The site on this DUF1878 family protein from Bacillaceae poses a problem of mixed chemistry. Its helices and loops expose hydrophobic side chains beside charged residues and backbone polar groups, so a binder must cover the former while compensating the latter for any water it displaces.

Target sequence: MEAIHKRLDKIEFHMRLLAKMKEEGEYPFYRMVIEQGLTEEELIEVYKLCAEVNKKMHEQVEEGLLSRSSLLTHFVGMLNIKLDPLSTIRAIQAQEKLYQELMETLLKVSPYR

Starting antibody Fv: VH: QVQLQESGPGLVKPSETLSLTCTVSGFSVSSYQWHWVRQAPGKGLEWLGVIYTSGSADYNTPFTSRLTISVDTSKNQFSLKLSSVTAADTAVYYCARNYERAFDHWGQGTLVTVSS VL: EIVLTQSPDFQSVTPKEKVTITCRASQSVILLLHWYQQKPDQSPKLLIKHISILESGIPSRFSGSGSGTDFTLTINSLEAEDAATYYCQQFNKLPVTFGQGTKLEIK

Folding the sequences together gives this model.
Amino acid sequence: MEAIHKRLDKIEFHMRLLAKMKEEGEYPFYRMVIEQGLTEEELIEVYKLCAEVNKKMHEQVEEGLLSRSSLLTHFVGMLNIKLDPLSTIRAIQAQEKLYQELMETLLKVSPYR
Amino acid sequence: QVQLQESGPGLVKPSETLSLTCTVSGFSVSSYQWHWVRQAPGKGLEWLGVIYTSGSADYNTPFTSRLTISVDTSKNQFSLKLSSVTAADTAVYYCARNYERAFDHWGQGTLVTVSS
Amino acid sequence: EIVLTQSPDFQSVTPKEKVTITCRASQSVILLLHWYQQKPDQSPKLLIKHISILESGIPSRFSGSGSGTDFTLTINSLEAEDAATYYCQQFNKLPVTFGQGTKLEIK
Repeated sequence: MEAIHKRLDKIEFHMRLLAKMKEEGEYPFYRMVIEQGLTEEELIEVYKLCAEVNKKMHEQVEEGLLSRSSLLTHFVGMLNIKLDPLSTIRAIQAQEKLYQELMETLLKVSPYR
Repeated sequence: QVQLQESGPGLVKPSETLSLTCTVSGFSVSSYQWHWVRQAPGKGLEWLGVIYTSGSADYNTPFTSRLTISVDTSKNQFSLKLSSVTAADTAVYYCARNYERAFDHWGQGTLVTVSS
Repeated sequence: EIVLTQSPDFQSVTPKEKVTITCRASQSVILLLHWYQQKPDQSPKLLIKHISILESGIPSRFSGSGSGTDFTLTINSLEAEDAATYYCQQFNKLPVTFGQGTKLEIK
């Protein structure tokens, strides 16, 4: 049975190797998750937020009353504080096909244009 | 009704450790991120750090070697320890709740004086 | 670190007049710029979040505007109870930072 600190050292080393194995730009959001030290629960909450704002966006489009600034305010206000909003929006846009339209919509608001 | 209340000794000797507790009412301490902010007499507001629901913390750069923030879920409290204090650490200390990346609830503040 | 610079540091104003306080950020804070009111011997109170959204219970004479790096708090018809120090604050990035404060006094 290995001592707990030796197991952690091995895990940290393996994680550094996996980070070096990342292909160019393939998982930019997961890179942020690792670099900023998000837990699995925190990552799940970010995806829940994406789903909530995405649903709200589609409801607004159906009603003909799309408000990009209200969607952006909701997203950045609720986004995990370890994550920089602009970098996260761009990273999720590049990584998650499901939320690509949402992230594009958020980037059209004046501060990001 | 949400309330935050700071408590701890109002006088701390130089080189010793300042220790404060924030008691949370109306919410579970496990449900939000909680912050410490201080204000030296006649000065502005200075952010000290945050405690996450996981029990990990982040600290403002000048305090990384001296500051520890922790949480006690059984008492619904979070705490601050600032070691090796000097007169420059004399301030009113506030605890605050993060919601939507704004501090929507603050404690009433407690003055801590660092003096011989 | 994002530095916030408020202007003016101090202002003495007549009741019923319009007051404007500015906050300039050293880099973009997007929508994550907030205003707090602090009366003497009290804790800060959130007035306006996300540039322009009034907190519940805040009088409509308060408003916020701006974008990117330049932000404004406006009090349209100043009342005696508005004598306080006002702080802008950003939460775009850690560390959280505040402006140096603007003290308003009533003439």

All structures and outcomes here were predicted by computation, not measured, and real binding may differ. The prefixes H: and L: mark the antibody's heavy and light chains, each numbered sequentially; unprefixed residues belong to the target. Each mutant was compared with the working design, the best one up to that point.

## Mutant 1: CDR-H3

Predicted affinity after H:Arg101Tyr stood far below that of the starting design. The arginine had hydrogen-bonded to the backbone of Val76, Leu79, Asn80 and Leu83, where a helix gives way to a loop, and rested against Gly77, Ile81 and Pro85. The mutant had no reliable pose, probably because tyrosine cannot reproduce the spread of donors on a guanidinium group.

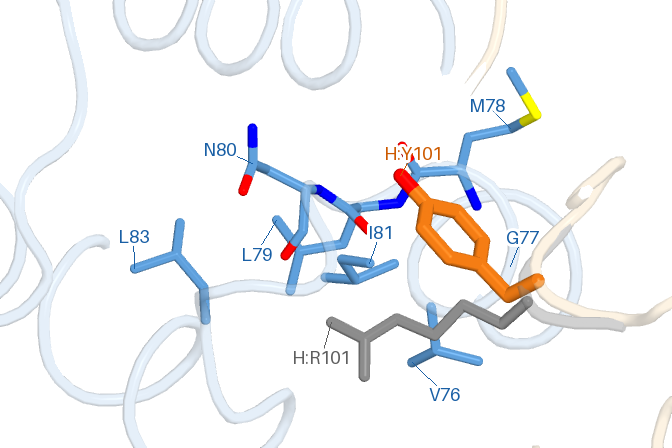
H:Arg101Tyr is overlaid on the earlier pose, with the old side chain gray, the new one orange, and target residues including Val76, Leu79, Asn80 and Leu83 blue. In every panel, a dashed line is a polar contact in that particular model; the discussion ignores those that don't recur across predictions.

## Mutant 2: CDR-H3 and CDR-L3

When H:Arg101Phe and L:Asn92Arg were applied, binding was expected to weaken sharply, and the docking became uncertain. Phenylalanine has no side-chain donors for the target backbone, while L:Asn92 had only grazed Asp84 and Pro85. Losing H:Arg101 was thus the likelier cause.

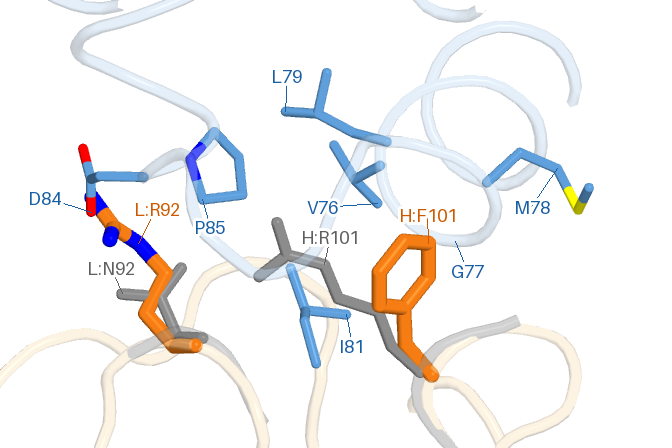
H:Arg101Phe and L:Asn92Arg are overlaid on the earlier pose near Val76, Leu79, Asp84 and Pro85.

## Mutant 3: CDR-H2, CDR-H3 and CDR-L3

Carrying H:Tyr52Phe, H:Ser56Gln, H:Arg101Phe and L:Asn92Trp, the binder was predicted to attach far less firmly. H:Tyr52 had lain against Ile81 and Lys82, with H:Ser56 just reaching Lys82. No dependable complex emerged. Removing the arginine may have sufficed, though the mutations were not separated.

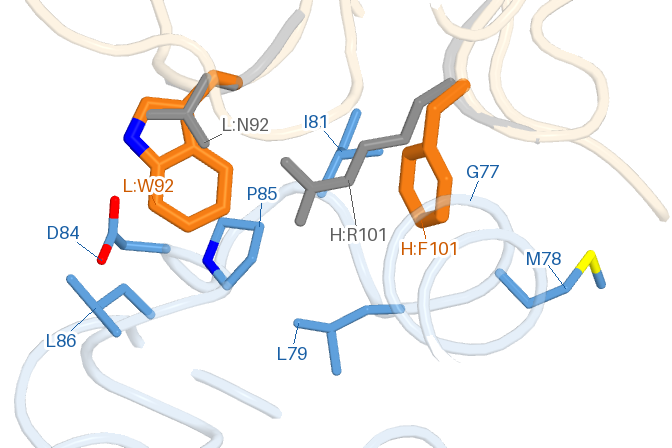
H:Arg101Phe and L:Asn92Trp are superimposed on the earlier pose beside Gly77, Ile81, Asp84 and Leu86.

## Mutant 4: CDR-H3 and CDR-L1

When H:Arg101Trp and L:Leu32His were introduced, modelled binding was greatly weakened and the pose was unresolved. Both original residues had engaged Val76, the arginine by hydrogen bonding and the leucine by packing. A rigid indole was presumably another poor substitute for arginine; the histidine's share was unknown.

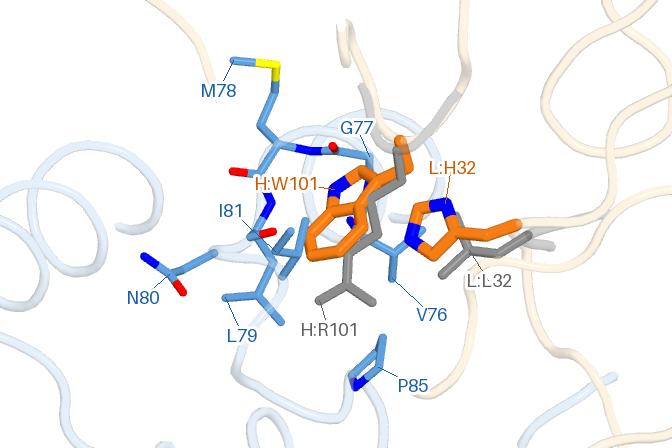
H:Arg101Trp and L:Leu32His are placed on the earlier pose around Val76, Gly77 and Pro85.

## Mutant 5: CDR-H2 and CDR-L1

Predicted binding under H:Tyr52Asp and L:Ile30Asn was impaired. The aspartate gave up packing against Ile81 and Lys82 and brought a negative charge near Glu42. L:Asn30 exchanged contact with Tyr112 for a hydrogen bond to Asp84. H:Glu100 gained a bond to His74, but H:Val50 lost Ile81 and H:Arg101 lost Pro85. The new polar contacts apparently did not repay these costs.

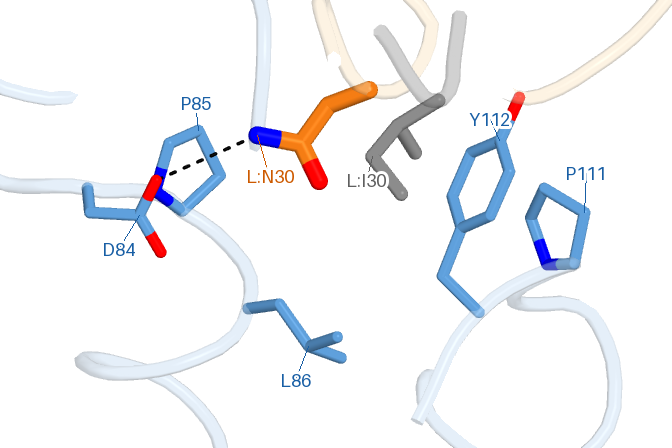
L:Ile30Asn is shown with Asp84, Pro85, Leu86 and Tyr112.

## Mutant 6: CDR-H2

Computed affinity after H:Tyr52Asp alone stood below that of the working design. The carboxylate again approached Glu42, and although H:Gln33 gained packing with Ile81 and L:Asn92 bonded to Asp84, this mutation was harmful by itself. Charge repulsion and lost cover over Ile81 and Lys82 were both plausible causes.

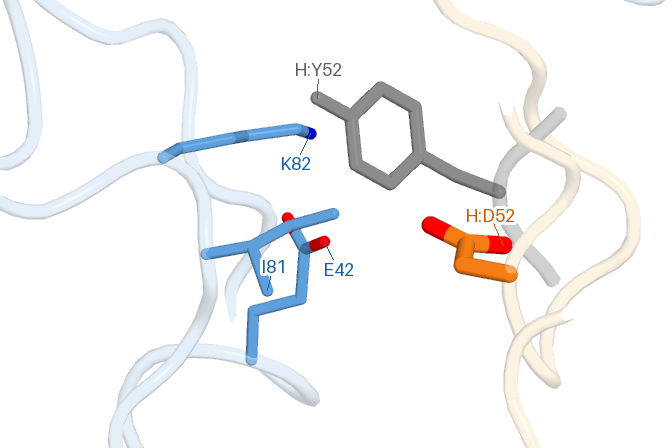
H:Tyr52Asp is shown beside Glu42, Ile81 and Lys82.

## Mutant 7: CDR-H1 and CDR-L3

With H:Gln33Ser and L:Leu94Val applied, the hold on the target was expected to weaken. Both positions only brushed Ile81 before and after shortening, and L:Leu32 gained contact with Pro85. The contacts did not explain the decline.

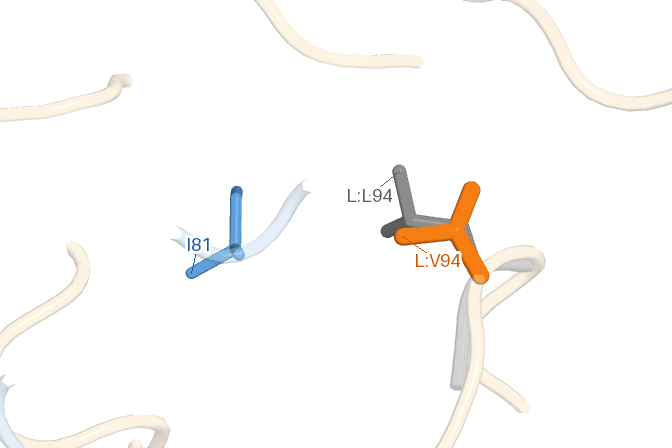
L:Leu94Val is shown next to Ile81.

## Mutant 8: the heavy-chain loops and CDR-L3

Carrying H:His35Trp, H:Tyr52Arg, H:Glu100Thr and L:Phe91Tyr, the binder was predicted to attach much less firmly and could not be placed reliably. H:Tyr52 and L:Phe91 had pressed against Ile81, H:His35 had skimmed it, and H:Glu100 had covered Gly77 and Met78. Added bulk and polarity around Ile81 may have spoiled the fit, but no single mutation could be blamed.

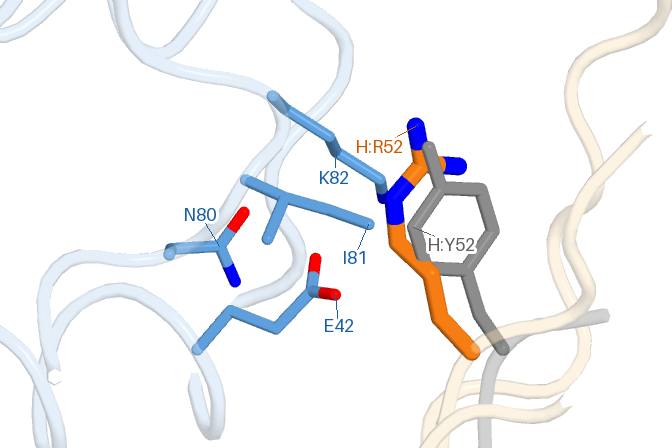
H:Tyr52Arg is overlaid on the earlier pose near Glu42, Asn80, Ile81 and Lys82.

## Mutant 9: CDR-H2 and CDR-H3

When H:Ser56Arg and H:Arg101Gln entered the working design, computed binding was severely weakened, leaving no trustworthy pose. Glutamine can donate hydrogen bonds but lacks arginine's reach and charge, suggesting that polarity alone was insufficient. A new positive charge near Lys82 could also have contributed.

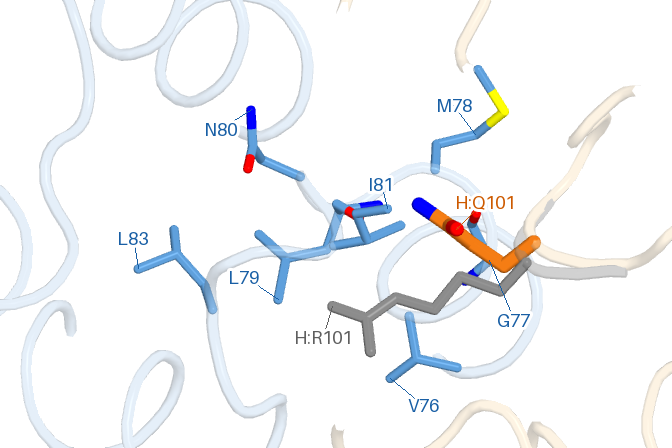
H:Arg101Gln is superimposed on the earlier pose among Val76, Leu79, Asn80 and Leu83.

## Mutant 10: CDR-L1

Predicted binding under L:Leu32Val was essentially preserved. The shorter side chain kept only marginal contact with Val76, L:His50 lost Thr73, and H:Arg101 lost its main-chain bond to Gly77. New packing of L:Ile30 with Leu72 and Pro85, and of H:Gln33 with Ile81, may have compensated. The mutation was not kept.

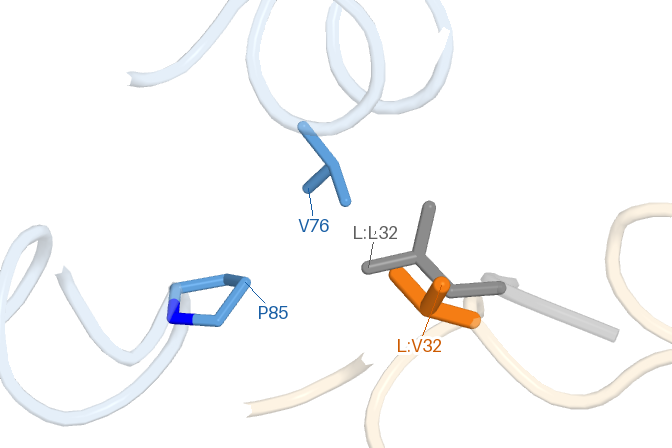
L:Leu32Val is shown with Val76 and Pro85.

## Mutant 11: CDR-H2

Modelled affinity after H:Val50Gln fell far below that of the working design. The valine had sat against Ile81, and the mutant gave no credible pose. A longer, polar side chain probably fitted this hydrophobic contact badly.

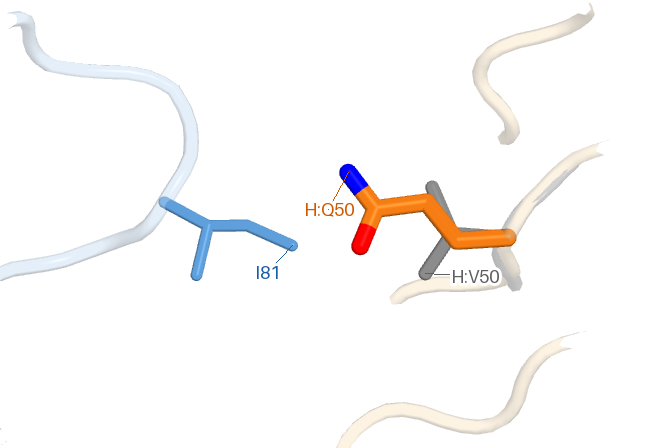
H:Val50Gln is placed on the earlier pose beside Ile81.

## Mutant 12: CDR-H2 and CDR-L3

When H:Tyr52Phe and L:Asn92Leu were applied, binding was expected to weaken greatly, and the pose was doubtful. The pair removed a hydroxyl from the ring beside Ile81 and Lys82 and an amide near Asp84. Neither group had a hydrogen bond to the target in the starting design, so the contacts left the size of the loss unexplained.

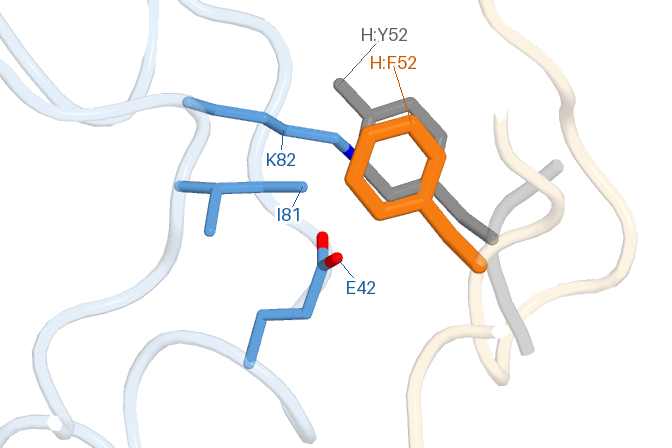
H:Tyr52Phe is shown with Glu42, Ile81 and Lys82.

## Mutant 13: CDR-H3

Carrying H:Glu100Tyr, the binder was predicted to attach more firmly. Tyrosine retained the contacts with Gly77 and Met78 and added both packing and a hydrogen bond with His74. Its ring probably covered this helix better while avoiding the cost of desolvating a carboxylate. Elsewhere H:Gln33 met Ile81, L:Ile30 met Leu86 and L:Leu32 met Pro85, although H:Arg101 lost its main-chain bond to Gly77. This mutant replaced the starting Fv as the working design.

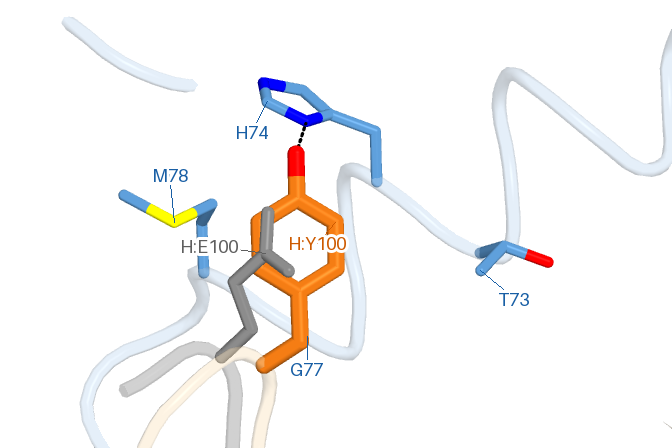
H:Glu100Tyr is shown against Thr73, His74, Gly77 and Met78.

## Mutant 14: CDR-L1 and CDR-L3

When L:Leu31Gly and L:Lys93Arg were introduced, modelled binding improved. The lysine had merely leaned on Asp84, whereas arginine formed a salt bridge with it. Glycine surrendered the leucine's contacts with Leu72, Thr73 and Pro111, but L:Ile30 took up Leu72 and H:Tyr100 reached Thr73. H:Arg101 regained its Gly77 bond and lost that to Val76, and L:Asn92 lost a bond to Asp84. The salt bridge, a resettling of CDR-L1, or both could explain the gain. Both mutations were carried forward.

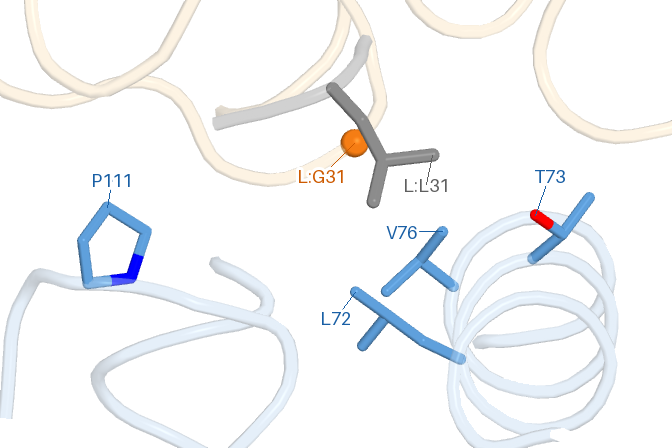
L:Leu31Gly is shown near Leu72, Thr73, Val76 and Pro111.

## Mutant 15: CDR-H2

Predicted binding under H:Tyr52Ile was impaired. Isoleucine held Ile81 but not Lys82, suggesting that a short, branched side chain lacked the reach. H:Tyr100 also lost Thr73 and H:Arg101 its Gly77 bond, while L:Asn92 recovered its bond to Asp84. The working design kept its tyrosine.

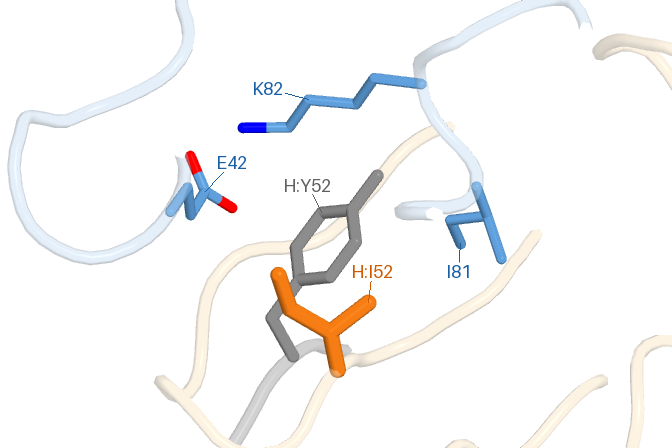
H:Tyr52Ile is shown beside Glu42, Ile81 and Lys82.

## Mutant 16: CDR1 and CDR2 of both chains

Computed affinity after H:Gln33Asn, H:Tyr52Met, L:Ile30Phe and L:Ser52Asn stood above that of the working design. L:Phe30 kept Leu72, Pro85, Leu86 and Ser110 and extended to Val76 and Ile89. Flexible H:Met52 spanned Ile81 and Lys82, and nearby H:Ser54 gained a hydrogen bond to Glu42. H:Asn33 stayed at the fringe of Ile81, and L:Asn52 made no lasting contact. H:Arg101 traded its Gly77 bond for one to Val76, while L:Ser67 left Pro111 and L:Asn92 left Pro85. Fuller hydrophobic packing by the phenylalanine was a plausible contributor, but was never isolated. All four mutations were kept.

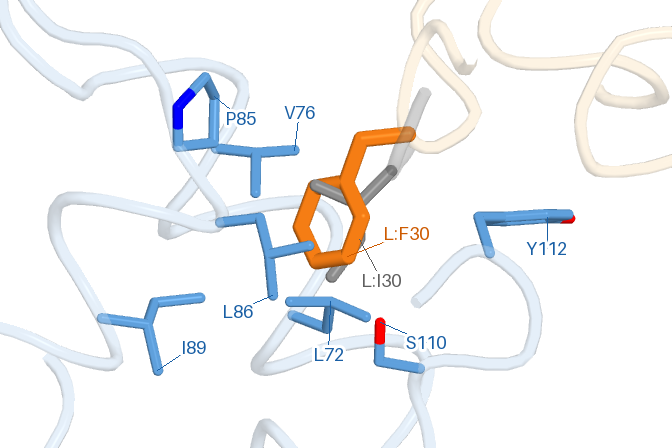
L:Ile30Phe is shown among Leu72, Val76, Pro85, Leu86, Ile89 and Ser110.

## The resulting design and the target's preferences

Mutant 16 was the best design overall, with a confidently modelled interface and predicted binding far better than at the start. It combined H:Gln33Asn, H:Tyr52Met, H:Glu100Tyr, L:Ile30Phe, L:Leu31Gly, L:Ser52Asn and L:Lys93Arg.

Final sequence: VH: QVQLQESGPGLVKPSETLSLTCTVSGFSVSSYNWHWVRQAPGKGLEWLGVIMTSGSADYNTPFTSRLTISVDTSKNQFSLKLSSVTAADTAVYYCARNYYRAFDHWGQGTLVTVSS VL: EIVLTQSPDFQSVTPKEKVTITCRASQSVFGLLHWYQQKPDQSPKLLIKHINILESGIPSRFSGSGSGTDFTLTINSLEAEDAATYYCQQFNRLPVTFGQGTKLEIK

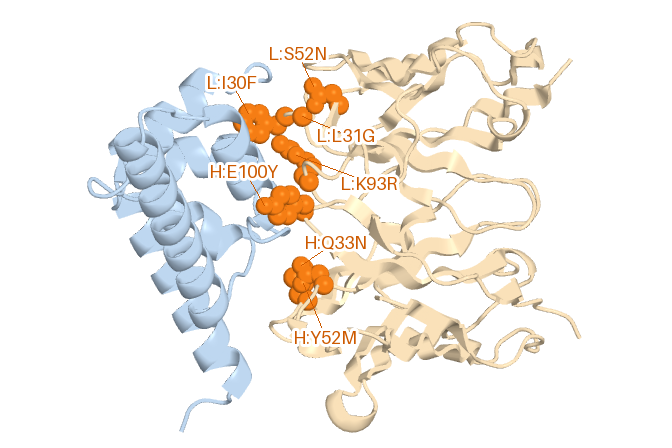
The whole final complex shows the target in pale blue, the binder in pale orange, and side chains that differ from the start as orange spheres.

Above all, the predictions favored keeping H:Arg101, whose long, donor-rich side chain served the backbone from Val76 to Leu83. They also favored a nonpolar surround for Ile81, built from H:Val50, L:Phe91, L:Leu94 and a tyrosine or methionine at H:52 that also reached Lys82. Tyrosine at H:100, packing along the helix and bonding to His74, was the only gain traced to a single mutation. Phenylalanine at L:30 over the Leu72 and Leu86 patch, glycine at L:31 and arginine at L:93 opposite Asp84 were supported only in combinations.

The predictions argued against aromatic residues or glutamine at H:101, glutamine at H:50, and either aspartate or isoleucine at H:52. Shortening H:Gln33 and L:Leu94 together was also unfavorable, and pairing H:Tyr52Phe with L:Asn92Leu was strongly so, which suggests caution even with modest changes around Ile81 and Asp84.